A phenylalanine sits in a loop of our target, with an isoleucine and two glycines right behind it. The target is a DUF4177 domain-containing protein from Metallibacterium, possibly just one domain of it, and our binder is an antibody Fv.

The target sequence: MRAGHFFHIENANMTADDIRFEYQVIQLKPAFIGGVTDDALQAALNAAGREGWELVQILYAQNPDLGMRLVCKRAR

The starting antibody: VH: QVQLLQSGAELVRPGASVTLSCKASGYTFTNYAYHWVKQTPVRGLDWIGAFIPIKNKIASNQKVKGRAILTADKSSSTAYMELRSLTSEDSAVYYCTRTSLDGKDSVWGTGTTVTVSS VL: DVLMTQTPLSLPVSLGGQASISCRSSQSPEDEYISIVREWYLQKPGQSPKLLIYKESNRASGVPDRFSGSGSGTDFTLKISRVETEDLGVYYCFQIGDEQHTFGGGTKLEIK

Co-folded model of the target and the binder:
């Protein structure tokens, strides 16, 4: 009984085969002056989050005025 | 001591072109955005286009699509706007303005009057 | 094309009173993740325009704290408390996008 319950708990844990990710890159272009705004970033994050995407990292050029890329993942 | 010196008044005929100049002094020319702005009594301020020399980045109003050519000469610290195929609707005061790339500072020239008449 | 609606066209106020000027844009950052920066300018009679507010709500250097900007989405507003005679002129909103930038039609501030 306890061994069966213990095996049941082990099967409930996600395995490497159960945890697979797909990735999306979202490009945010800056305003002509003033860079990428917080409102645009917030909108992109919320839109991605509504579809199950989690932010992994923000990538940008050394000059943020050249824009940002949001690297997102979600389980598939 | 930051100044934008604009070229003098222009009287031109319909169908011609005009080139307006905006000479910068007192700062490093290439590190700013340069906007061109039209003003008439009826419509007020109208943005025409902008150029950021250090980024080689240009944008222009779709209403002047293909008629406005924005350039700069780094050696003379001068921004230019050529406006082609002029009509009476182009009669206006034209400003150049310089904006810092962080948006905090904006300096305007005194304007150039362009009169298009037949 | 981005449409910008600025209201009112004319704004009479008493000295020491409050003024409120609004702009509405057809373009919102939520529509295409477009970064949009909003500014306010004052053109006093016989002068070139001068920057009052940059990036929505930041006062430009030398601008008194009785000027305040706010807004989100499609709408943004300039408020002026304790209006003074040197505040007379035409106010313009301006929206900076990635490729298109648009002035409002202007609001003439007048003393009653």
């Amino acid at each position: 009984m306890r061994a069966g319950h213990f095996f049941h708990i082990e099967n409930a844990n996600m395995t490497a085969d159960d945890i697979r990710f797909e990735y999306q890159v979202i490009q945010l272009k800056p305003a002509f002056i003033g860079g990428v705004t917080d409102d645009a970033l917030q909108a992109a994050l919320n839109a991605a989050g509504r579809e199950g995407w989690e932010l992994v990292q923000i990538l940008y050029a050394q000059n943020p005025d050249l824009g940002m890329r949001l690297v997102c993942k979600r389980a598939r | 001591q930051v100044q934008l010196l604009q070229s003098g008044a222009e009287l031109v005929r319909p169908g011609a072109s005009v080139t307006l100049s905006c000479k910068a002094s007192g700062y490093t020319f290439t590190n700013y955005a340069y906007h061109w702005v039209k003003q008439t009594p009826v419509r007020g301020l109208d943005w025409i286009g902008a150029f950021i020399p250090i980024k080689n980045k240009i944008a222009s109003n779709q209403k002047v699509k293909g008629r406005a050519i924005l350039t700069a000469d780094k050696s003379s610290s001068t921004a230019y706007m050529e406006l082609r195929s002029l009509t009476s609707e182009d009669s206006a005061v034209y400003y150049c303005t310089r904006t810092s790339l962080d948006g905090k500072d904006s300096v305007w020239g005194t304007g150039t009057t362009v009169t298009v008449s037949s | 094309d981005v449409l910008m609606t600025q209201t009112p066209l004319s704004l009479p106020v008493s000295l020491g009173g409050q003024a409120s000027i609004s702009c509405r844009s057809s373009q919102s950052p939520e529509d295409e993740y477009i970064s949009i920066v909003r500014e306010w300018y004052l053109q006093k009679p016989g002068q070139s325009p001068k920057l009052l507010i940059y990036k929505e709500s930041n006062r430009a250097s030398g601008v008194p704290d009785r000027f305040s900007g706010s807004g989100s989405g499609t709408d943004f507003t300039l408020k002026i408390s304790r209006v003074e005679t040197e505040d007379l002129g035409v106010y313009y909103c301006f929206q900076i996008g990635d490729e298109q930038h648009t002035f409002g039609g202007g609001t003439k501030l007048e003393i009653k």

Numbering runs sequentially along each chain, not by an antibody scheme. Every structure and every shift in binding here is computed by a model, and none is measured.

That phenylalanine is the target's Phe32. At the outset, heavy-chain Ala50, Ile52, Lys57 and Ala59 and light-chain Ile96 and His101 surround it, while light-chain Gly97 hydrogen-bonds to its backbone. We compare each candidate with the reference, our best design so far.

We begin with heavy-chain A59K and light-chain I34Y and D98A; predicted affinity falls below the reference. Heavy-chain Ala59 lies against the target's Phe32, while the light-chain residues only graze the target. The candidate has no reliable pose, so crowding by the long lysine is just a guess.

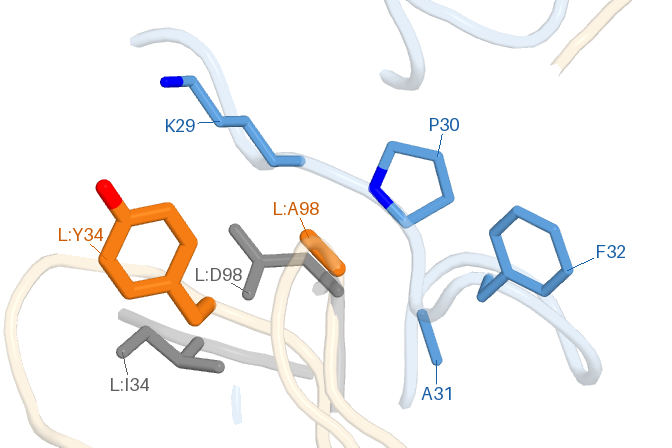
Light-chain D98A and I34Y with target residues Lys29 to Phe32, old side chains in gray, new ones in orange and the target in blue. The close-ups each come from a single predicted structure, whose polar contacts are dashed; the text goes by what most predictions agree on, which may be fewer bonds.

With heavy-chain L101F and light-chain S35G and I96L included, the binder is expected to underperform the reference. Light-chain Ser35, in CDR-L1, hydrogen-bonds to the backbone of target Lys29 and Thr37. Glycine removes its side chain, which may loosen that fit, but the model cannot place this candidate with confidence.

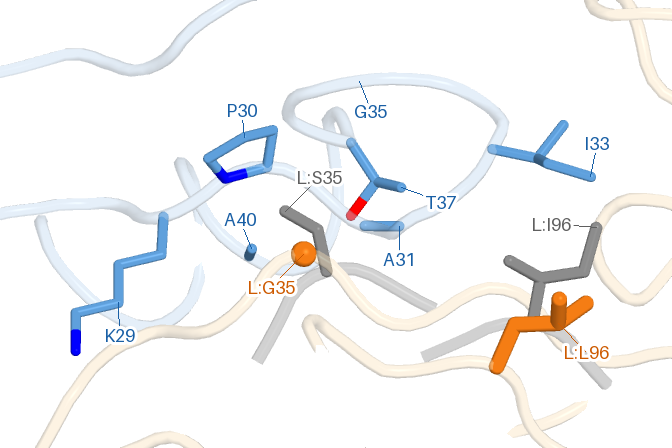
Light-chain S35G and I96L with target residues including Lys29, Ala31, Ile33 and Thr37.

Here's the takeaway for heavy-chain K55R and G103F with light-chain V37Y: predicted binding improves. Heavy-chain Arg55 keeps the salt bridge to target Asp65. The replaced glycine and valine only brushed the loop; now heavy-chain Phe103, in CDR-H3, covers target Ile33 and Gly34, and light-chain Tyr37 covers Ala31, Gly34 and Thr37. Light-chain Ser35 also gains a hydrogen bond to Thr37. Flat rings plausibly suit a surface left open by glycine, though we cannot divide the credit. All three changes enter the reference.

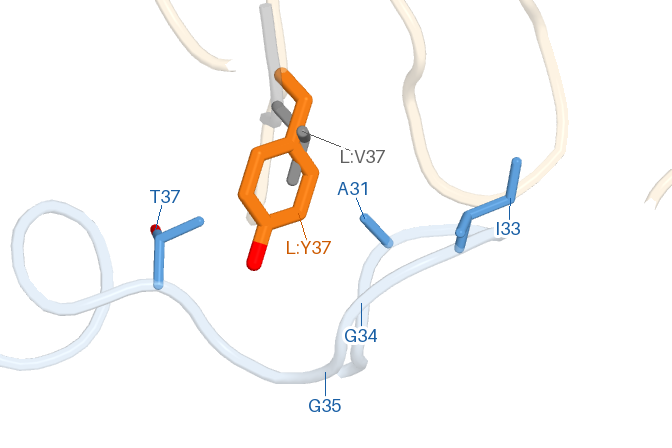
Light-chain V37Y with target Ala31, Ile33, Gly34, Gly35 and Thr37.

Introduced together, heavy-chain S100I and light-chain I96L and D98V are a predicted setback. Light-chain Val98 rests on target Lys29 and Pro30, which the aspartate only skimmed, and heavy-chain Ile100 remains peripheral. But light-chain Leu96 loses its slight hold on the loop, and Ser35 on that chain gives up its new hydrogen bond. The added hydrophobic contact apparently does not compensate.

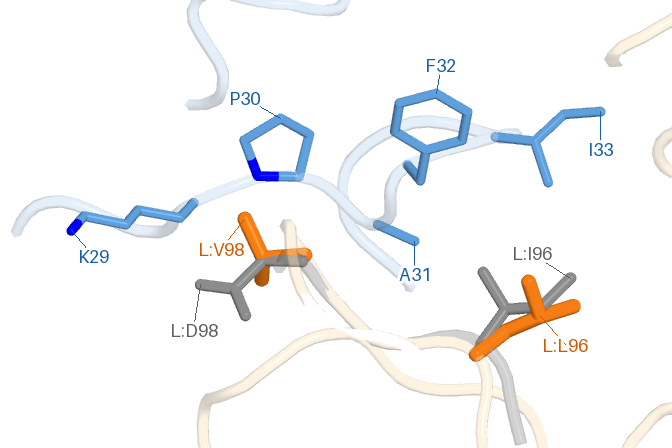
Light-chain D98V and I96L with target residues Lys29 to Ile33.

Now consider light-chain I34F and H101W: probably looser than the reference, the model says. The tryptophan, in CDR-L3, reaches target Ile33 as well as Phe32, while the phenylalanine, like the isoleucine before it, hardly meets target Ala40. Again light-chain Ser35 loses a hydrogen bond to target Thr37, perhaps because the bulkier rings disturb the fit.

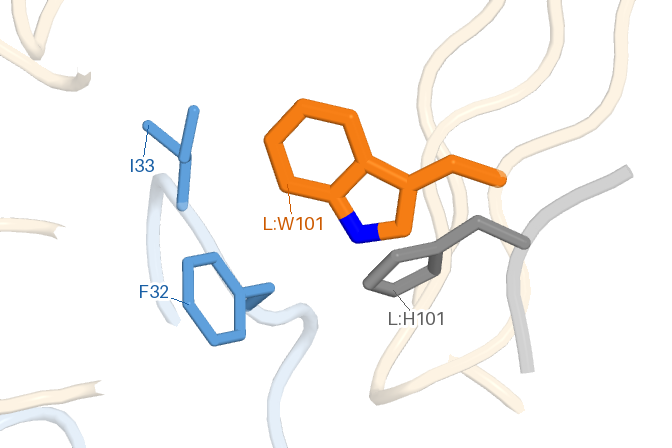
Light-chain H101W with target Phe32 and Ile33.

The next candidate carries light-chain S35V, Y37S and D98Y; computed affinity drops sharply. The new tyrosine engages the target from Lys29 to Phe32, but the pose shifts, and neither light-chain Val35 nor Ser37 holds on. Heavy-chain Phe103 leaves target Gly34, and light-chain Tyr33 leaves Ala43 and Ala44. We seem to trade several anchors for one.

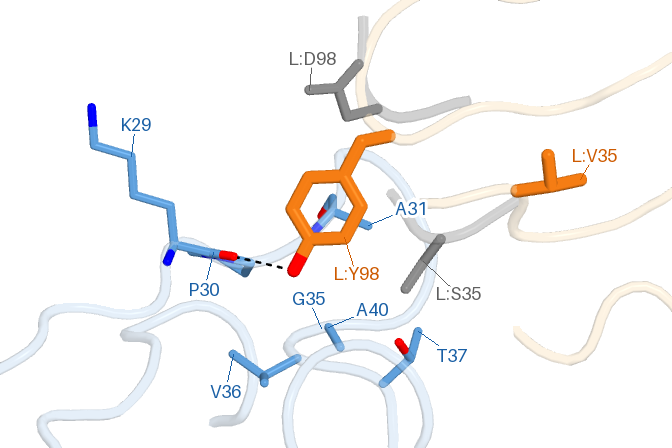
Light-chain D98Y and S35V with target residues including Lys29, Pro30, Ala31 and Thr37, the old binder laid onto the new pose.

Include heavy-chain I52F and F103L, and the binder is predicted to trail the reference. The new CDR-H2 ring adds target Ile33 to its contact with Phe32, but the leucine no longer covers Gly34. Heavy-chain Lys57 loses its salt bridge to target Asp65, and light-chain Ser35 a hydrogen bond to Thr37. Those losses likely outweigh the extra packing.

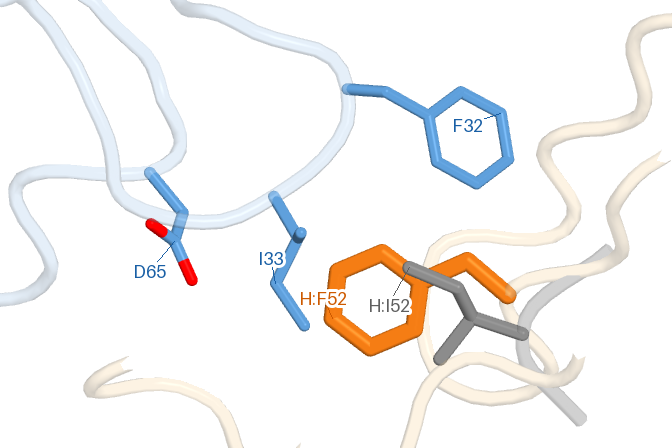
Heavy-chain I52F with target Phe32, Ile33 and Asp65.

For light-chain Y33F, S35M and D98L, the message is that modelled binding deteriorates badly. In the reference, light-chain Tyr33 lies across target Leu28 and the helical Ala43, Ala44 and Ala47. Phenylalanine keeps the ring, whereas methionine replaces a small hydrogen-bonding serine with a long nonpolar chain. That makes methionine a suspect, but no trustworthy pose emerges to check.

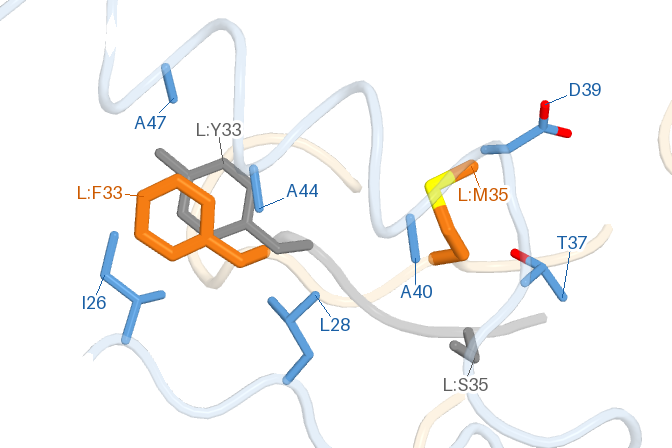
Light-chain S35M and Y33F with target residues including Leu28, Thr37, Ala44 and Ala47.

In this binder, heavy-chain L101F with light-chain S35D and Y37F is a large predicted setback. The aspartate puts a charge where serine nestles against target Pro30, Ala31, Val36 and Thr37, and the tyrosine loses its hydroxyl. Burying that charge could be costly, although the pose is too uncertain to say.

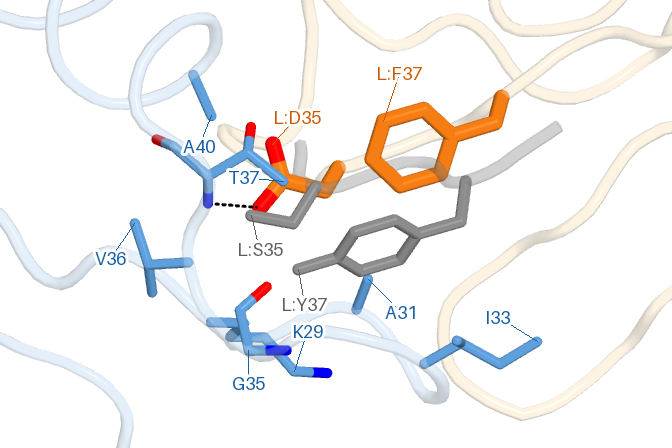
Light-chain S35D and Y37F with target residues including Ala31, Gly35, Val36 and Thr37.

Take heavy-chain R55S with light-chain P29F and Y33H: likely weaker than the reference, by the calculation. The serine loses the salt bridge to target Asp65, and the phenylalanine finds no lasting partner. The histidine keeps target Leu28 and Ala44 and adds Ile26 and a backbone bond to Lys29, but releases Ala43 and Ala47. New backbone bonds apparently cannot replace the charge pair and the helix coverage.

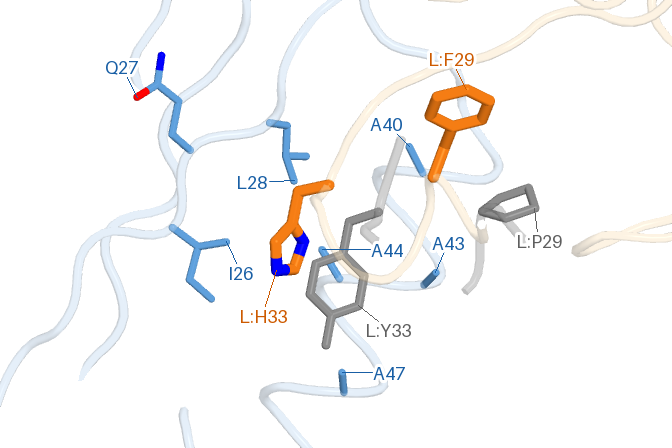
Light-chain Y33H and P29F with target residues including Ile26, Leu28, Ala43, Ala44 and Ala47.

Another candidate combines heavy-chain R55T with light-chain S35H and G97W; expected affinity decreases. The pose moves, taking the histidine to target Asp39 and Ala40. The tryptophan lacks the glycine's backbone bond to target Phe32, suggesting there is little room here. Both heavy-chain salt bridges to Asp65 vanish, and a new one from light-chain Lys55 to target Asp39 does not rescue the candidate.

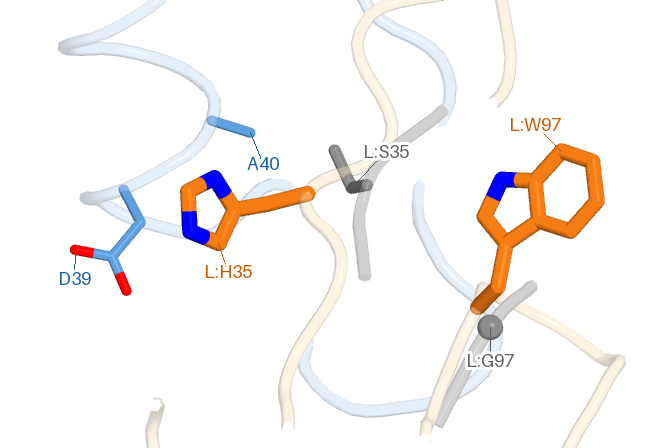
Light-chain S35H and G97W with target Asp39 and Ala40, the old binder laid onto the new pose.

With heavy-chain K57N and F103N and light-chain Y33V in place, the binder is predicted to fall far short of the reference. Heavy-chain Lys57 normally packs against target Phe32, bonds to its backbone and pairs with Asp65; asparagine has neither that reach nor that charge. Two packing rings also go. No dependable pose remains, and any of these losses could matter.

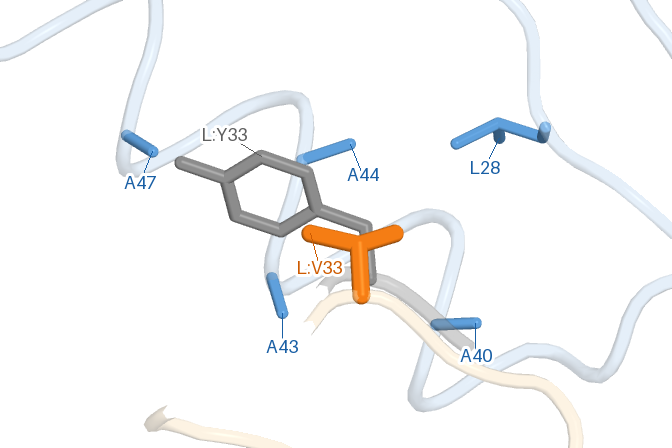
Light-chain Y33V with target Leu28, Ala40, Ala43, Ala44 and Ala47.

What about heavy-chain A59D and F103V with light-chain I96P? Computed binding deteriorates steeply. We have put a charge beside target Phe32, shrunk the cover over Ile33 and Gly34, and constrained the CDR-L3 backbone. Each is a plausible cause, and the model offers no firm placement to separate them.

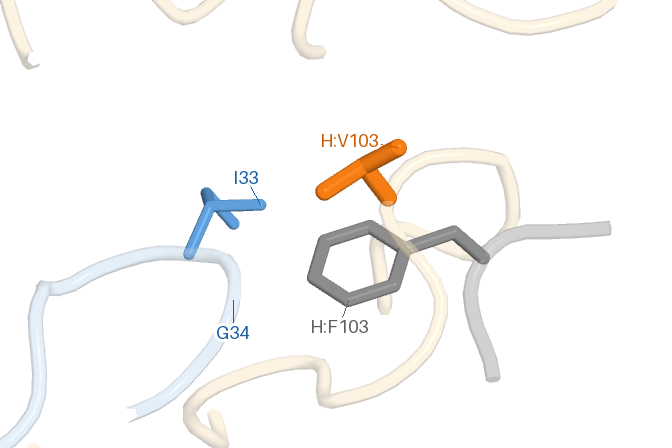
Heavy-chain F103V with target Ile33 and Gly34.

Brought in together, heavy-chain R55H and light-chain Y33V and I34F are a major predicted loss. Histidine, shorter and mostly neutral, is a poor substitute for arginine opposite target Asp65, and valine is unlikely to span Leu28 and the helix. With the pose unresolved, both explanations remain inferences.

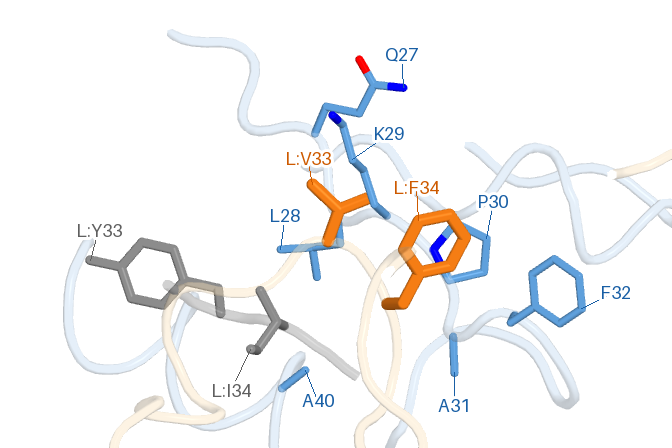
Light-chain Y33V and I34F with target residues Gln27 to Phe32 and Ala40, the candidate laid onto the earlier design's pose.

Consider light-chain I36V and I96E: probably tighter than the reference, according to the model. The valine only grazes target Thr37, as before. But where isoleucine skimmed the loop, light-chain Glu96 packs against target Phe32 and Ile33 and hydrogen-bonds to the backbone of both, and of Gly34. A carboxylate can accept bonds from successive backbone NH groups, which makes it the likelier contributor. Heavy-chain Arg55 and Lys57 gain backbone bonds too, and both changes join the reference.

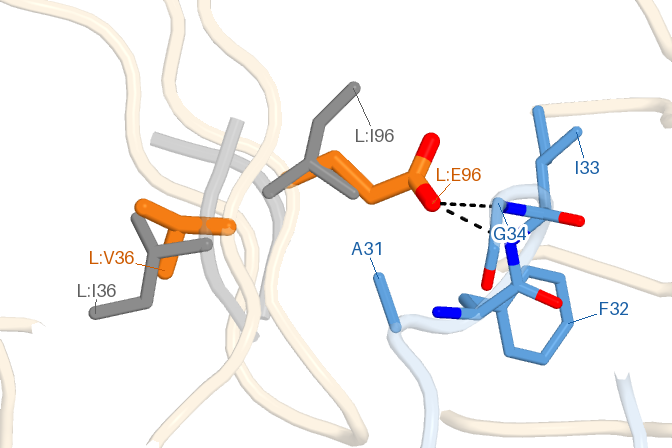
Light-chain I96E and I36V with target Ala31, Phe32, Ile33 and Gly34.

Then come light-chain E56G, E99D and H101L; predicted affinity rises above the reference. The first two positions make no steady contact before or after. Leucine takes over histidine's place against target Phe32, a reasonable nonpolar match, and light-chain Glu96 now touches target Ala31 as well. These small differences do not really explain the gain. We keep all three.

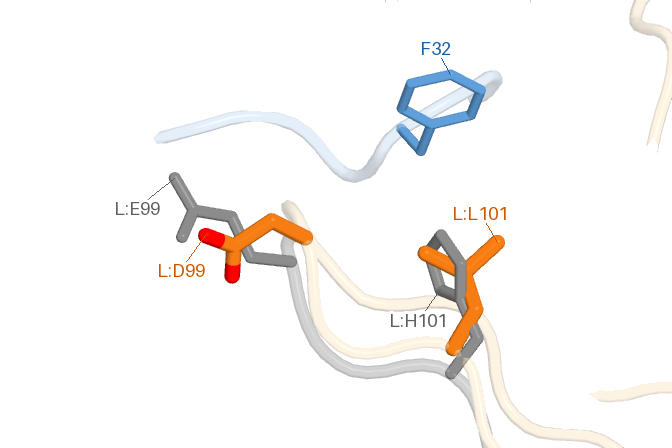
Light-chain H101L and E99D with target Phe32.

That candidate is our best overall, carrying heavy-chain K55R and G103F and light-chain I36V, V37Y, E56G, I96E, E99D and H101L. It is predicted to bind far better than the start, with moderate confidence in the interface.

Its sequence: VH: QVQLLQSGAELVRPGASVTLSCKASGYTFTNYAYHWVKQTPVRGLDWIGAFIPIRNKIASNQKVKGRAILTADKSSSTAYMELRSLTSEDSAVYYCTRTSLDFKDSVWGTGTTVTVSS VL: DVLMTQTPLSLPVSLGGQASISCRSSQSPEDEYISVYREWYLQKPGQSPKLLIYKGSNRASGVPDRFSGSGSGTDFTLKISRVETEDLGVYYCFQEGDDQLTFGGGTKLEIK

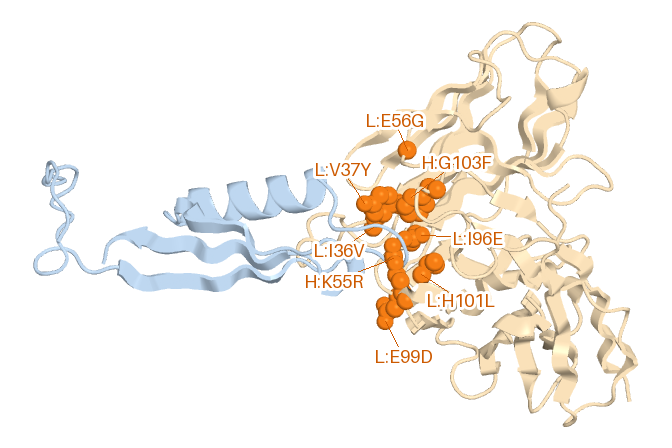
The whole final complex, with the target pale blue, the binder pale orange and side chains that differ from the start as orange spheres.

So what does this target want? The predictions favor enclosing its Phe32 and Ile33 with nonpolar side chains, including heavy-chain Ala50, Ile52 and Ala59 and light-chain Leu101, and laying rings over its Gly34 from heavy-chain Phe103 and light-chain Tyr37. They favor polar partners for the loop's backbone, notably light-chain Glu96, with Gly97 beside it. On the flanks, they favor a small hydrogen-bonding serine at light-chain 35 for target Thr37, tyrosine at light-chain 33 across Leu28 and the helix, and long positive side chains at heavy-chain 55 and 57 for Asp65.

Since the changes come in groups, these preferences are inferred. Still, the predictions argue against replacing that serine, shrinking those rings, removing those positive charges, adding charge at heavy-chain 59, or gaining hydrophobic contact at the expense of the hydrogen bonds that hold the loop.